# Varying a helical minibinder against UPF0102 protein DRG36_06270

A lysine reaches out from a strand of the bacterial UPF0102 protein DRG36_06270, offering a binder both a charged tip and a long hydrocarbon stem. Leucines and loops bearing charged residues make up much of the surrounding site. The structures and binding effects described here all come from computation, and none has been measured.

Target sequence: MREGRKELGFTGEELAVKYLRKRGYKILERNYRCPLGEIDAVALKDGFLVFVEIKTRRTSLFGPPQEAVDARKRKKLKHLALHYLSEKRLGERLPLRFDVVAVDLSRGEPSVELIPDAFET

Starting binder sequence: GDRELFEALARFIRRFFREYGLEGEEEGVEVFRRAFERNPKNPLLALDALLEFMSERGMEEYFEQFFEEFVEAIEEFEAEQ

Folding the sequences together gives this model.
């Protein structure tokens, strides 16, 4: 893994993707962007099309994630997922799941936490 | 129906393996077939099984392209009714 100041954000994403691959996730697309926003990763796991939010914390100055903040992000990600499905013409019959990967770089060594099915679909 | 969708996807799988020079074409189709037959209404389960097969052979670099073309194959099948 290459590391540097300008690559710190990619380091968090790379750690998350490596962690997901070790857990059997098949990464299908990274950094999907459209006018509505972006999806950090799209993967396949256990027959679900999984939309992944990668949260990277580099300092301890920000408070822990809150349910209300996560709720707004959940709504946006669900909207983006629908846009992705429409653009790919996949339809709504496919099983969908929303997972969160939290990468904490604010302490001496990196830590990664996977929260599967974080949005209760 | 389900049989026709499977046949279209199997043709795509074979074409993809040949186009990219990937080994294990027939084994891959068989893995996909078995998983598809168990749950034909969720083809992502069969896709998951096939991608696991491909991962075991170091083919993860093809996942993004494979998925994109897999989606296109489904769209083409549905357009034909």
């Amino acid at each position: 893994m290459r590391e540097g100041r300008k690559e710190l954000g990619f380091t968090g994403e790379e750690l998350a993707v490596k962690y997901l691959r070790k857990r059997g996730y098949k990464i299908l697309e990274r950094n999907y962007r459209c006018p509505l926003g972006e999806i950090d990763a799209v993967a396949l796991k256990d027959g679900f099309l999984v939309f992944v939010e990668i949260k990277t914390r580099r300092t301890s100055l920000f408070g822990p994630p809150q349910e209300a903040v996560d709720a707004r992000k959940r709504k946006k990600l669900k909207h983006l997922a629908l846009h992705y499905l429409s653009e790919k013409r996949l339809g709504e019959r496919l099983p969908l799941r929303f997972d969160v990967v939290a990468v904490d770089l604010s302490r001496g060594e990196p830590s990664v936490e996977l929260i599967p099915d974080a949005f209760e679909t | 129906g389900d049989r026709e969708l499977f046949e279209a996807l199997a043709r795509f799988i074979r074409r993809f393996f040949r186009e990219y020079g990937l080994e294990g074409e027939e084994e891959g189709v068989e893995v996909f077939r078995r998983a598809f037959e168990r749950n034909p209404k969720n083809p992502l389960l069969a896709l998951d099984a096939l991608l696991e097969f491909m991962s075991e052979r170091g083919m993860e670099e093809y996942f993004e392209q494979f998925f994109e073309e897999f989606v296109e194959a489904i769209e083409e099948f549905e357009a034909e009714q």

The lysine is target K26. In the starting design, binder D48 and E52 form salt bridges with it, while binder L51 and F63 rest against it. The binder's third helix also meets the target loop around G47, and its fourth runs past target L28, K88 and L90. Both chains have a leucine numbered 44. Each round makes one or two swaps in the binder and is compared with the working design, the best variant so far.

Round 1. D48N is expected to hurt greatly. On the third helix, D48 pairs with target K26 and hydrogen bonds to the backbone of target D46 and G47. Asparagine has nearly the same shape but no charge, and the variant cannot be placed reliably on the target. The charge therefore seems important, and D48 stays.

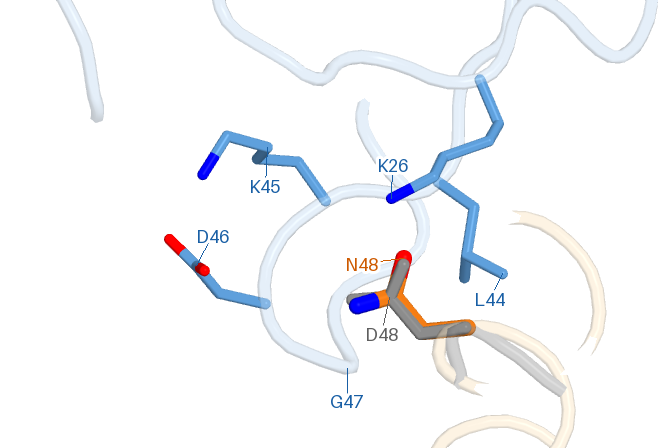
D48N overlaid on the earlier pose, with the old side chain in gray, the new one in orange and target K26, L44, K45, D46 and G47 in blue. Only one of the repeated predictions is pictured each time, with dashes for its possible hydrogen bonds; the text follows the consensus of the predictions, so the two can differ.

Round 2. E72R gives a far better predicted binder. Neither residue at this fourth-helix position holds a lasting contact with the target, so direct contacts do not explain the gain. Elsewhere, binder E64 gains a salt bridge to target R21, and binder L44 trades target L44 and G47 for L90. This variant becomes the working design.

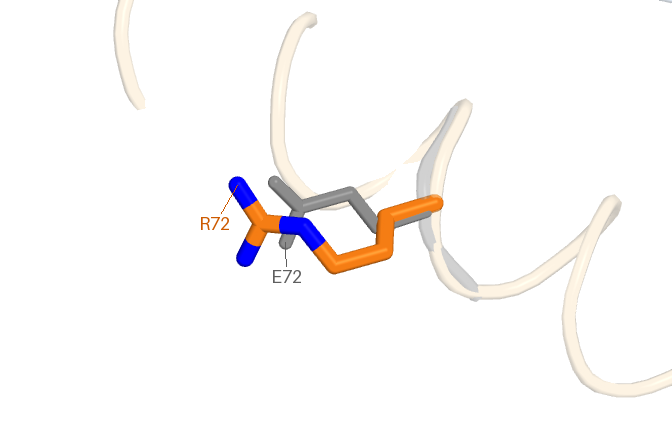
E72R, with the old binder overlaid on the new pose and no target residue near enough to draw.

Round 3. With L44G, predicted affinity falls sharply. Binder L44, on the third helix, nestles among target L49, L90 and L94, whereas glycine only grazes the surface. Removing the side chain probably leaves that hydrophobic patch uncovered and may also loosen the helix. The leucine is kept.

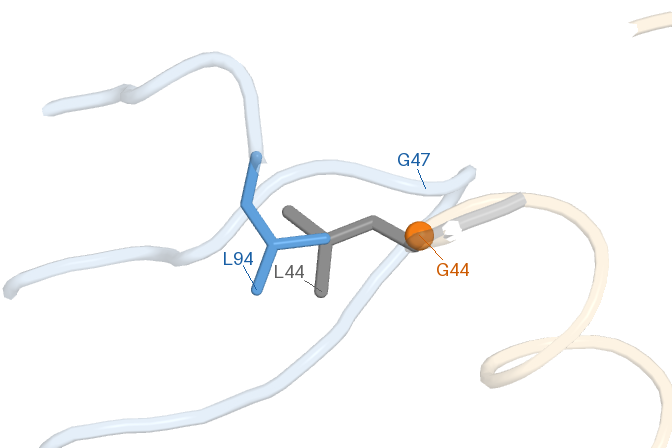
L44G beside target G47 and L94, with the old binder overlaid on the new pose.

Round 4. R3E leaves predicted affinity about the same. The position lies on the first helix, where neither side chain engages the target, which probably explains why reversing its charge matters so little. The swap is not carried forward.

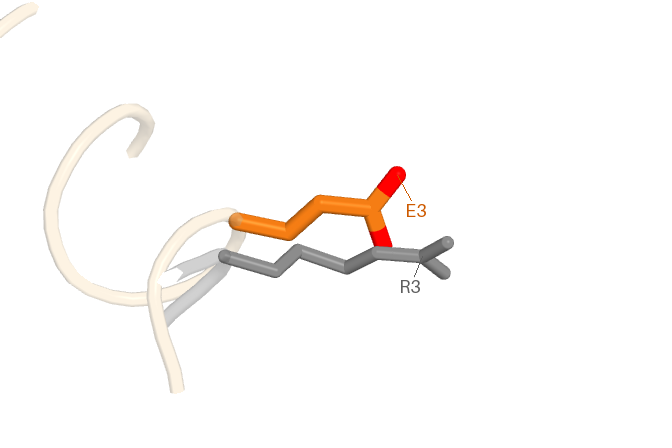
R3E, with no target residue near enough to draw.

Round 5. F67L is predicted to destabilize the complex severely. From the fourth helix, the F67 ring spans target L28 and L90. Leucine reaches only L90, and the binder shifts its position. Hydrophobic character alone appears insufficient without the ring's reach, so F67 remains.

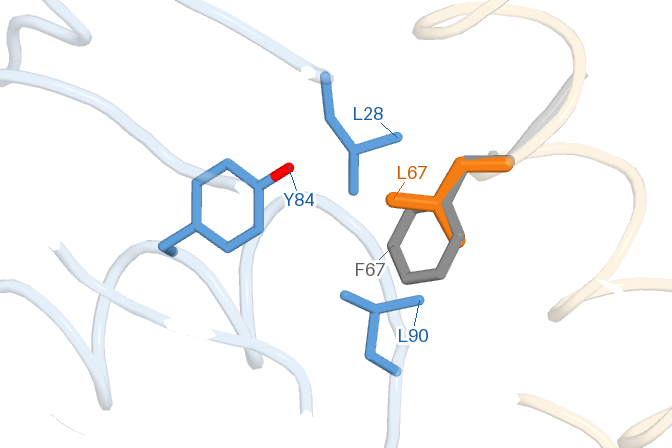
F67L among target L28, Y84 and L90, with the old binder overlaid on the new pose.

Round 6. L51M with I74T is superior by the score. On the third helix, the flexible methionine lies against target K26, as leucine did. On the fourth, I74 brushed target R89 and L90, while the smaller, more polar threonine makes no lasting contact. The binder resettles, returning its L44 to target L44 and G47. Neither swap can be credited alone, and both enter the working design.

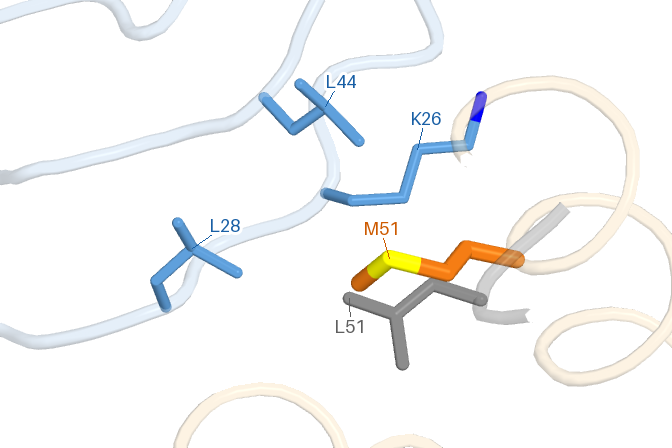
L51M beside target K26, L28 and L44.

Round 7. L44K gives a far poorer predicted binder. Binder L44 now sits against target L44, G47 and P95, and with lysine there, no dependable binding arrangement emerges. A likely reason is the cost of pressing a charge onto a largely nonpolar patch. The working design is unchanged.

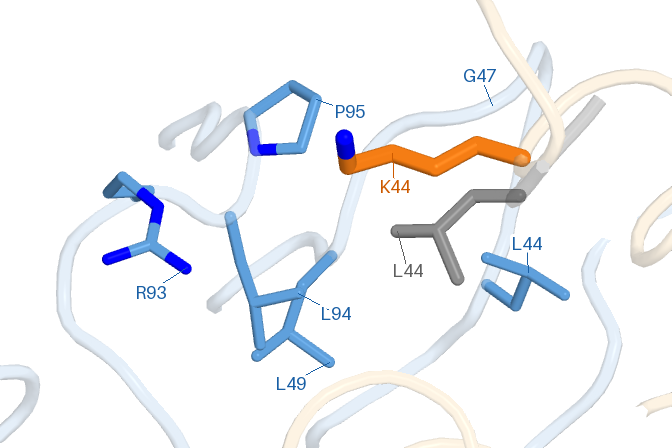
L44K overlaid on the earlier pose, with target L44, G47, L49, R93, L94 and P95.

Round 8. E68I is expected to help. On the fourth helix, E68 both touches target K88 and forms a salt bridge with it. Isoleucine gives up the bridge but keeps the packing. A nonpolar side chain may suit the lysine's stem, especially as binder E64 can still pair with its tip. I68 is carried forward.

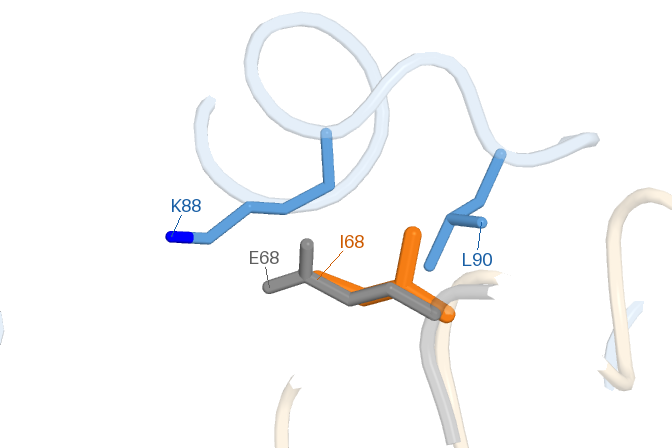
E68I beside target K88 and L90.

Round 9. With F63H and E75D, predicted affinity falls. Both lie on the fourth helix. Histidine still meets target K26 but is more polar than phenylalanine, while the shorter aspartate loses the hydrogen bond from E75 to the backbone of target G91. Either change could be responsible, and neither is kept.

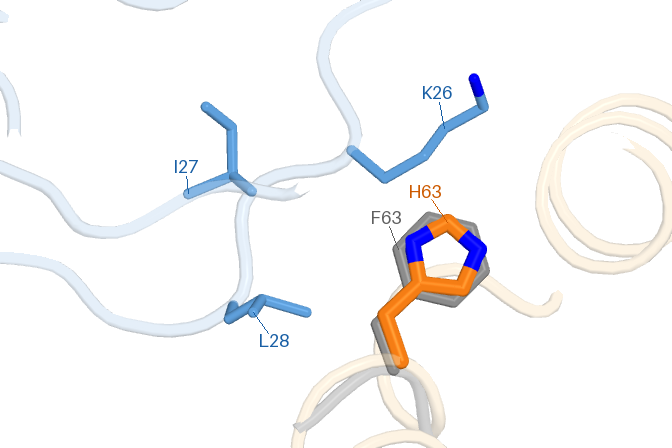
F63H beside target K26, I27 and L28.

Round 10. D48E with E52S is about level by the score. The longer E48 moves its salt bridge from target K26 to K45 and hydrogen bonds to the backbone of target D46 and G47. S52 replaces a salt bridge to target K26 with a hydrogen bond. The new contacts may offset the lost ones, and unlike N48, E48 preserves the negative charge. The working design retains D48 and E52.

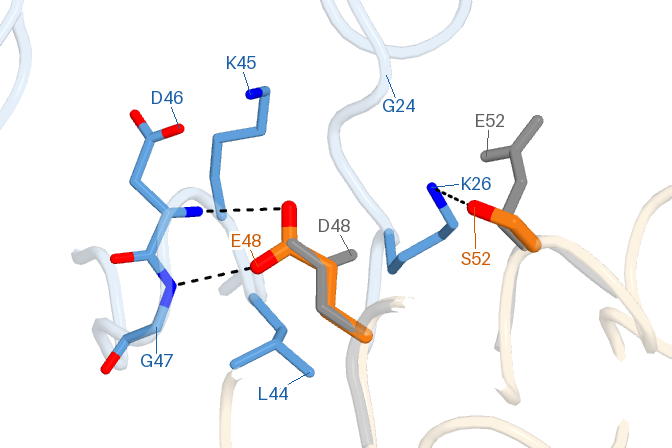
D48E and E52S with target G24, K26, L44, K45, D46 and G47.

Round 11. M51S with E52P is expected to hurt badly. Serine still touches target K26 but offers much less surface than methionine. Proline loses the salt bridge from position 52, and binder D48 also loses its bridge to K26. Binder S55 and E60 pick up the lysine, apparently without compensating. Proline may distort the third helix as well, though the two effects cannot be separated. Both swaps are dropped.

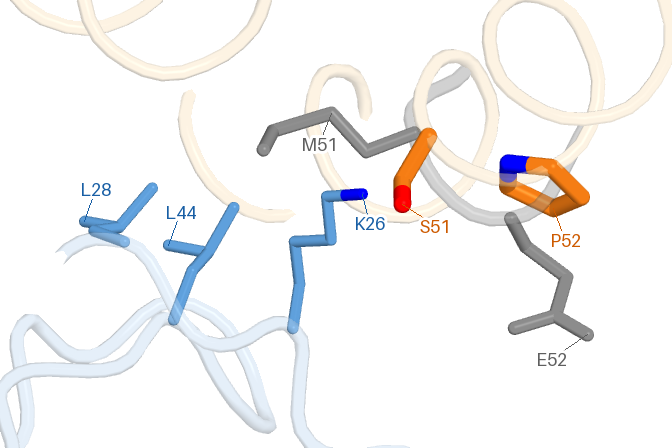
M51S and E52P beside target K26, L28 and L44.

Round 12. I68D with R72E is far inferior by the score. In the working design, I68 leans on target K88, and R72 now hydrogen bonds to that lysine's backbone and lies along target R89. Neither acidic replacement holds a contact. Opposite charge alone thus seems a poor guide to what suits this basic stretch of the target. I68 and R72 stay.

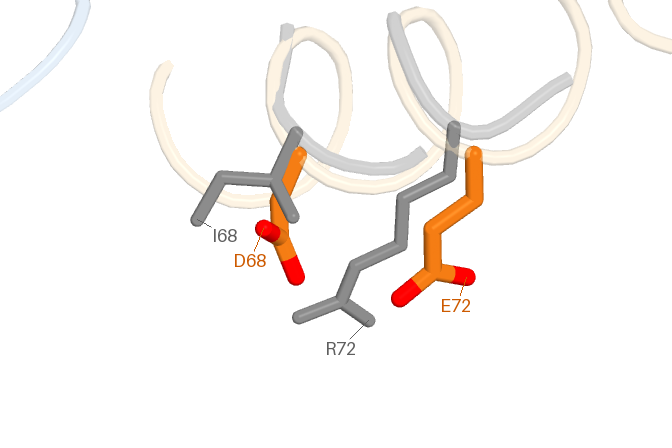
I68D and R72E, with the old binder overlaid on the new pose and no target residue near enough to draw.

Round 13. E52W with E64W is predicted to destabilize the complex greatly. W52 rests on target G24, giving up the salt bridge to K26. On the fourth helix, W64 still covers target L28 and E29 and hydrogen bonds to E29, but it touches target K88 without a salt bridge. The lost charge pairs or the added bulk may be to blame, and neither swap is kept.

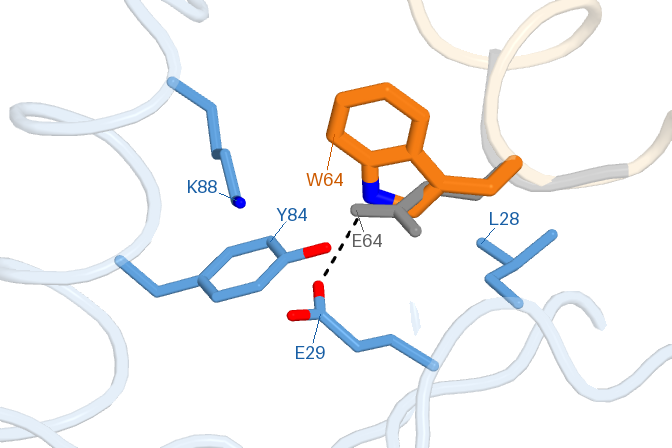
E64W among target L28, E29, Y84 and K88.

Round 14. With L44P, predicted affinity falls steeply. Proline touches target G47 and L94 but loses the leucine's contacts with target L44 and P95. Its compact ring probably fills the patch less well and may constrain the binder's backbone unfavorably. Leucine is retained.

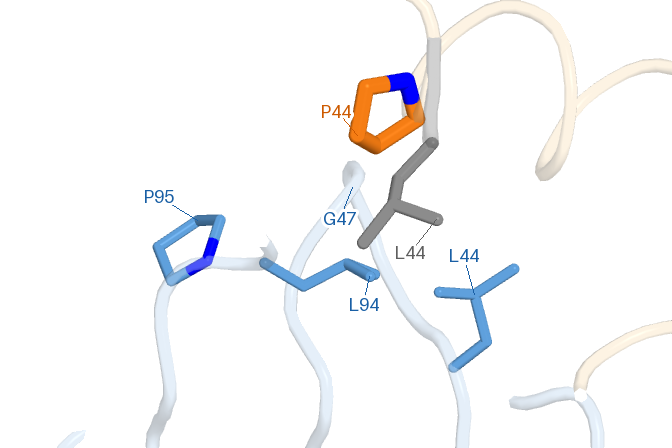
L44P beside target L44, G47, L94 and P95.

Round 15. L44R with L47V makes a much poorer predicted binder. Both of these third-helix leucines press on target L44, and the variant finds no reliable placement. Arginine may pose the same problem as lysine in round 7, although the shorter valine, which is less suited to helices, could contribute. Both leucines stay.

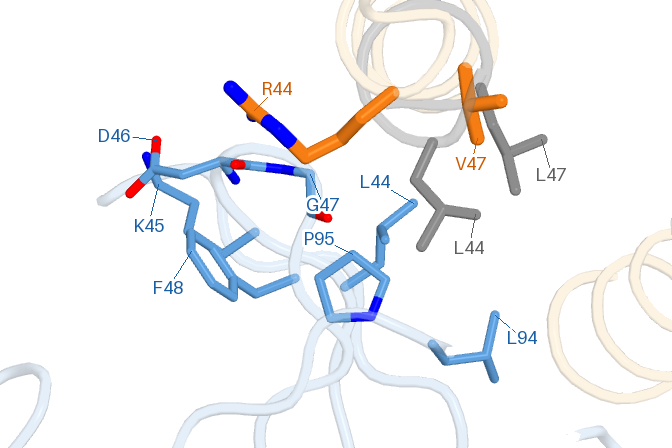
L44R and L47V overlaid on the earlier pose, with target L44 through F48, L94 and P95.

Round 16. E64Y is expected to make little difference. Glutamate pairs with target K88 but sits near the like charge of target E29. Tyrosine keeps the contact with target L28 and both touches and hydrogen bonds to K88. Losing a repulsion along with a salt bridge may be an even trade, and E64 remains.

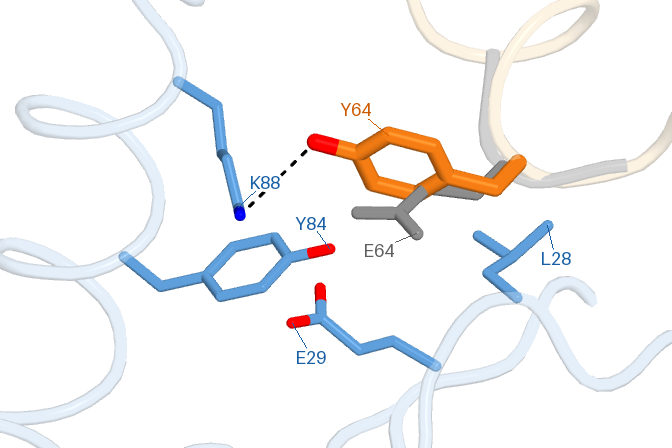
E64Y among target L28, E29, Y84 and K88.

The best design overall carries L51M, E68I, R72 from the E72R swap, and I74T. It is a far better predicted binder than the start, and its interface is modelled with confidence.

Final binder sequence: GDRELFEALARFIRRFFREYGLEGEEEGVEVFRRAFERNPKNPLLALDALMEFMSERGMEEYFEQFFIEFVRATEEFEAEQ

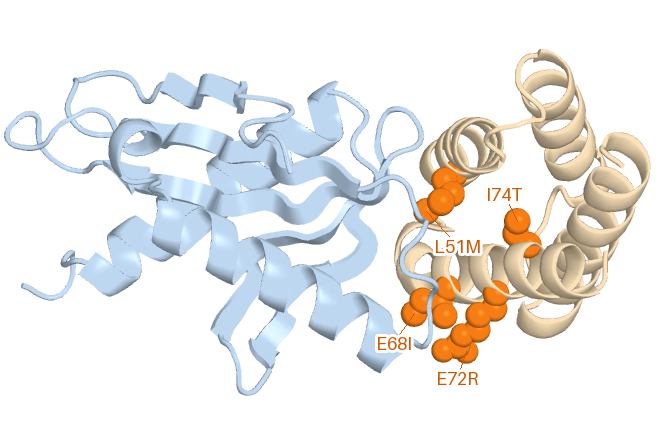
The final complex, with the target in pale blue, the binder in pale orange and the side chains changed by L51M, E68I, E72R and I74T as orange spheres.

Against this target, the predictions favor hydrophobic packing beside a well-surrounded K26. They prefer leucine at binder position 44, against target L44, G47 and P95, and phenylalanine at 67, reaching target L28. They favor an acid at binder position 48 that can meet both a lysine and the backbone of the target's D46 loop. The best design encloses target K26 with nonpolar M51 and F63 and a polar partner at 52, although these positions were varied only in pairs of swaps.

Along the binder's fourth helix, the predictions favor isoleucine at 68 against target K88 and arginine at 72, and they accept glutamate or tyrosine at 64. The binder changes they count against are glycine, proline or a positive charge at 44, a neutral amide at 48 and leucine at 67. On the evidence of paired swaps, they also disfavor serine and proline at 51 and 52, tryptophans at 52 and 64, histidine at 63 with aspartate at 75, and acids at 68 and 72.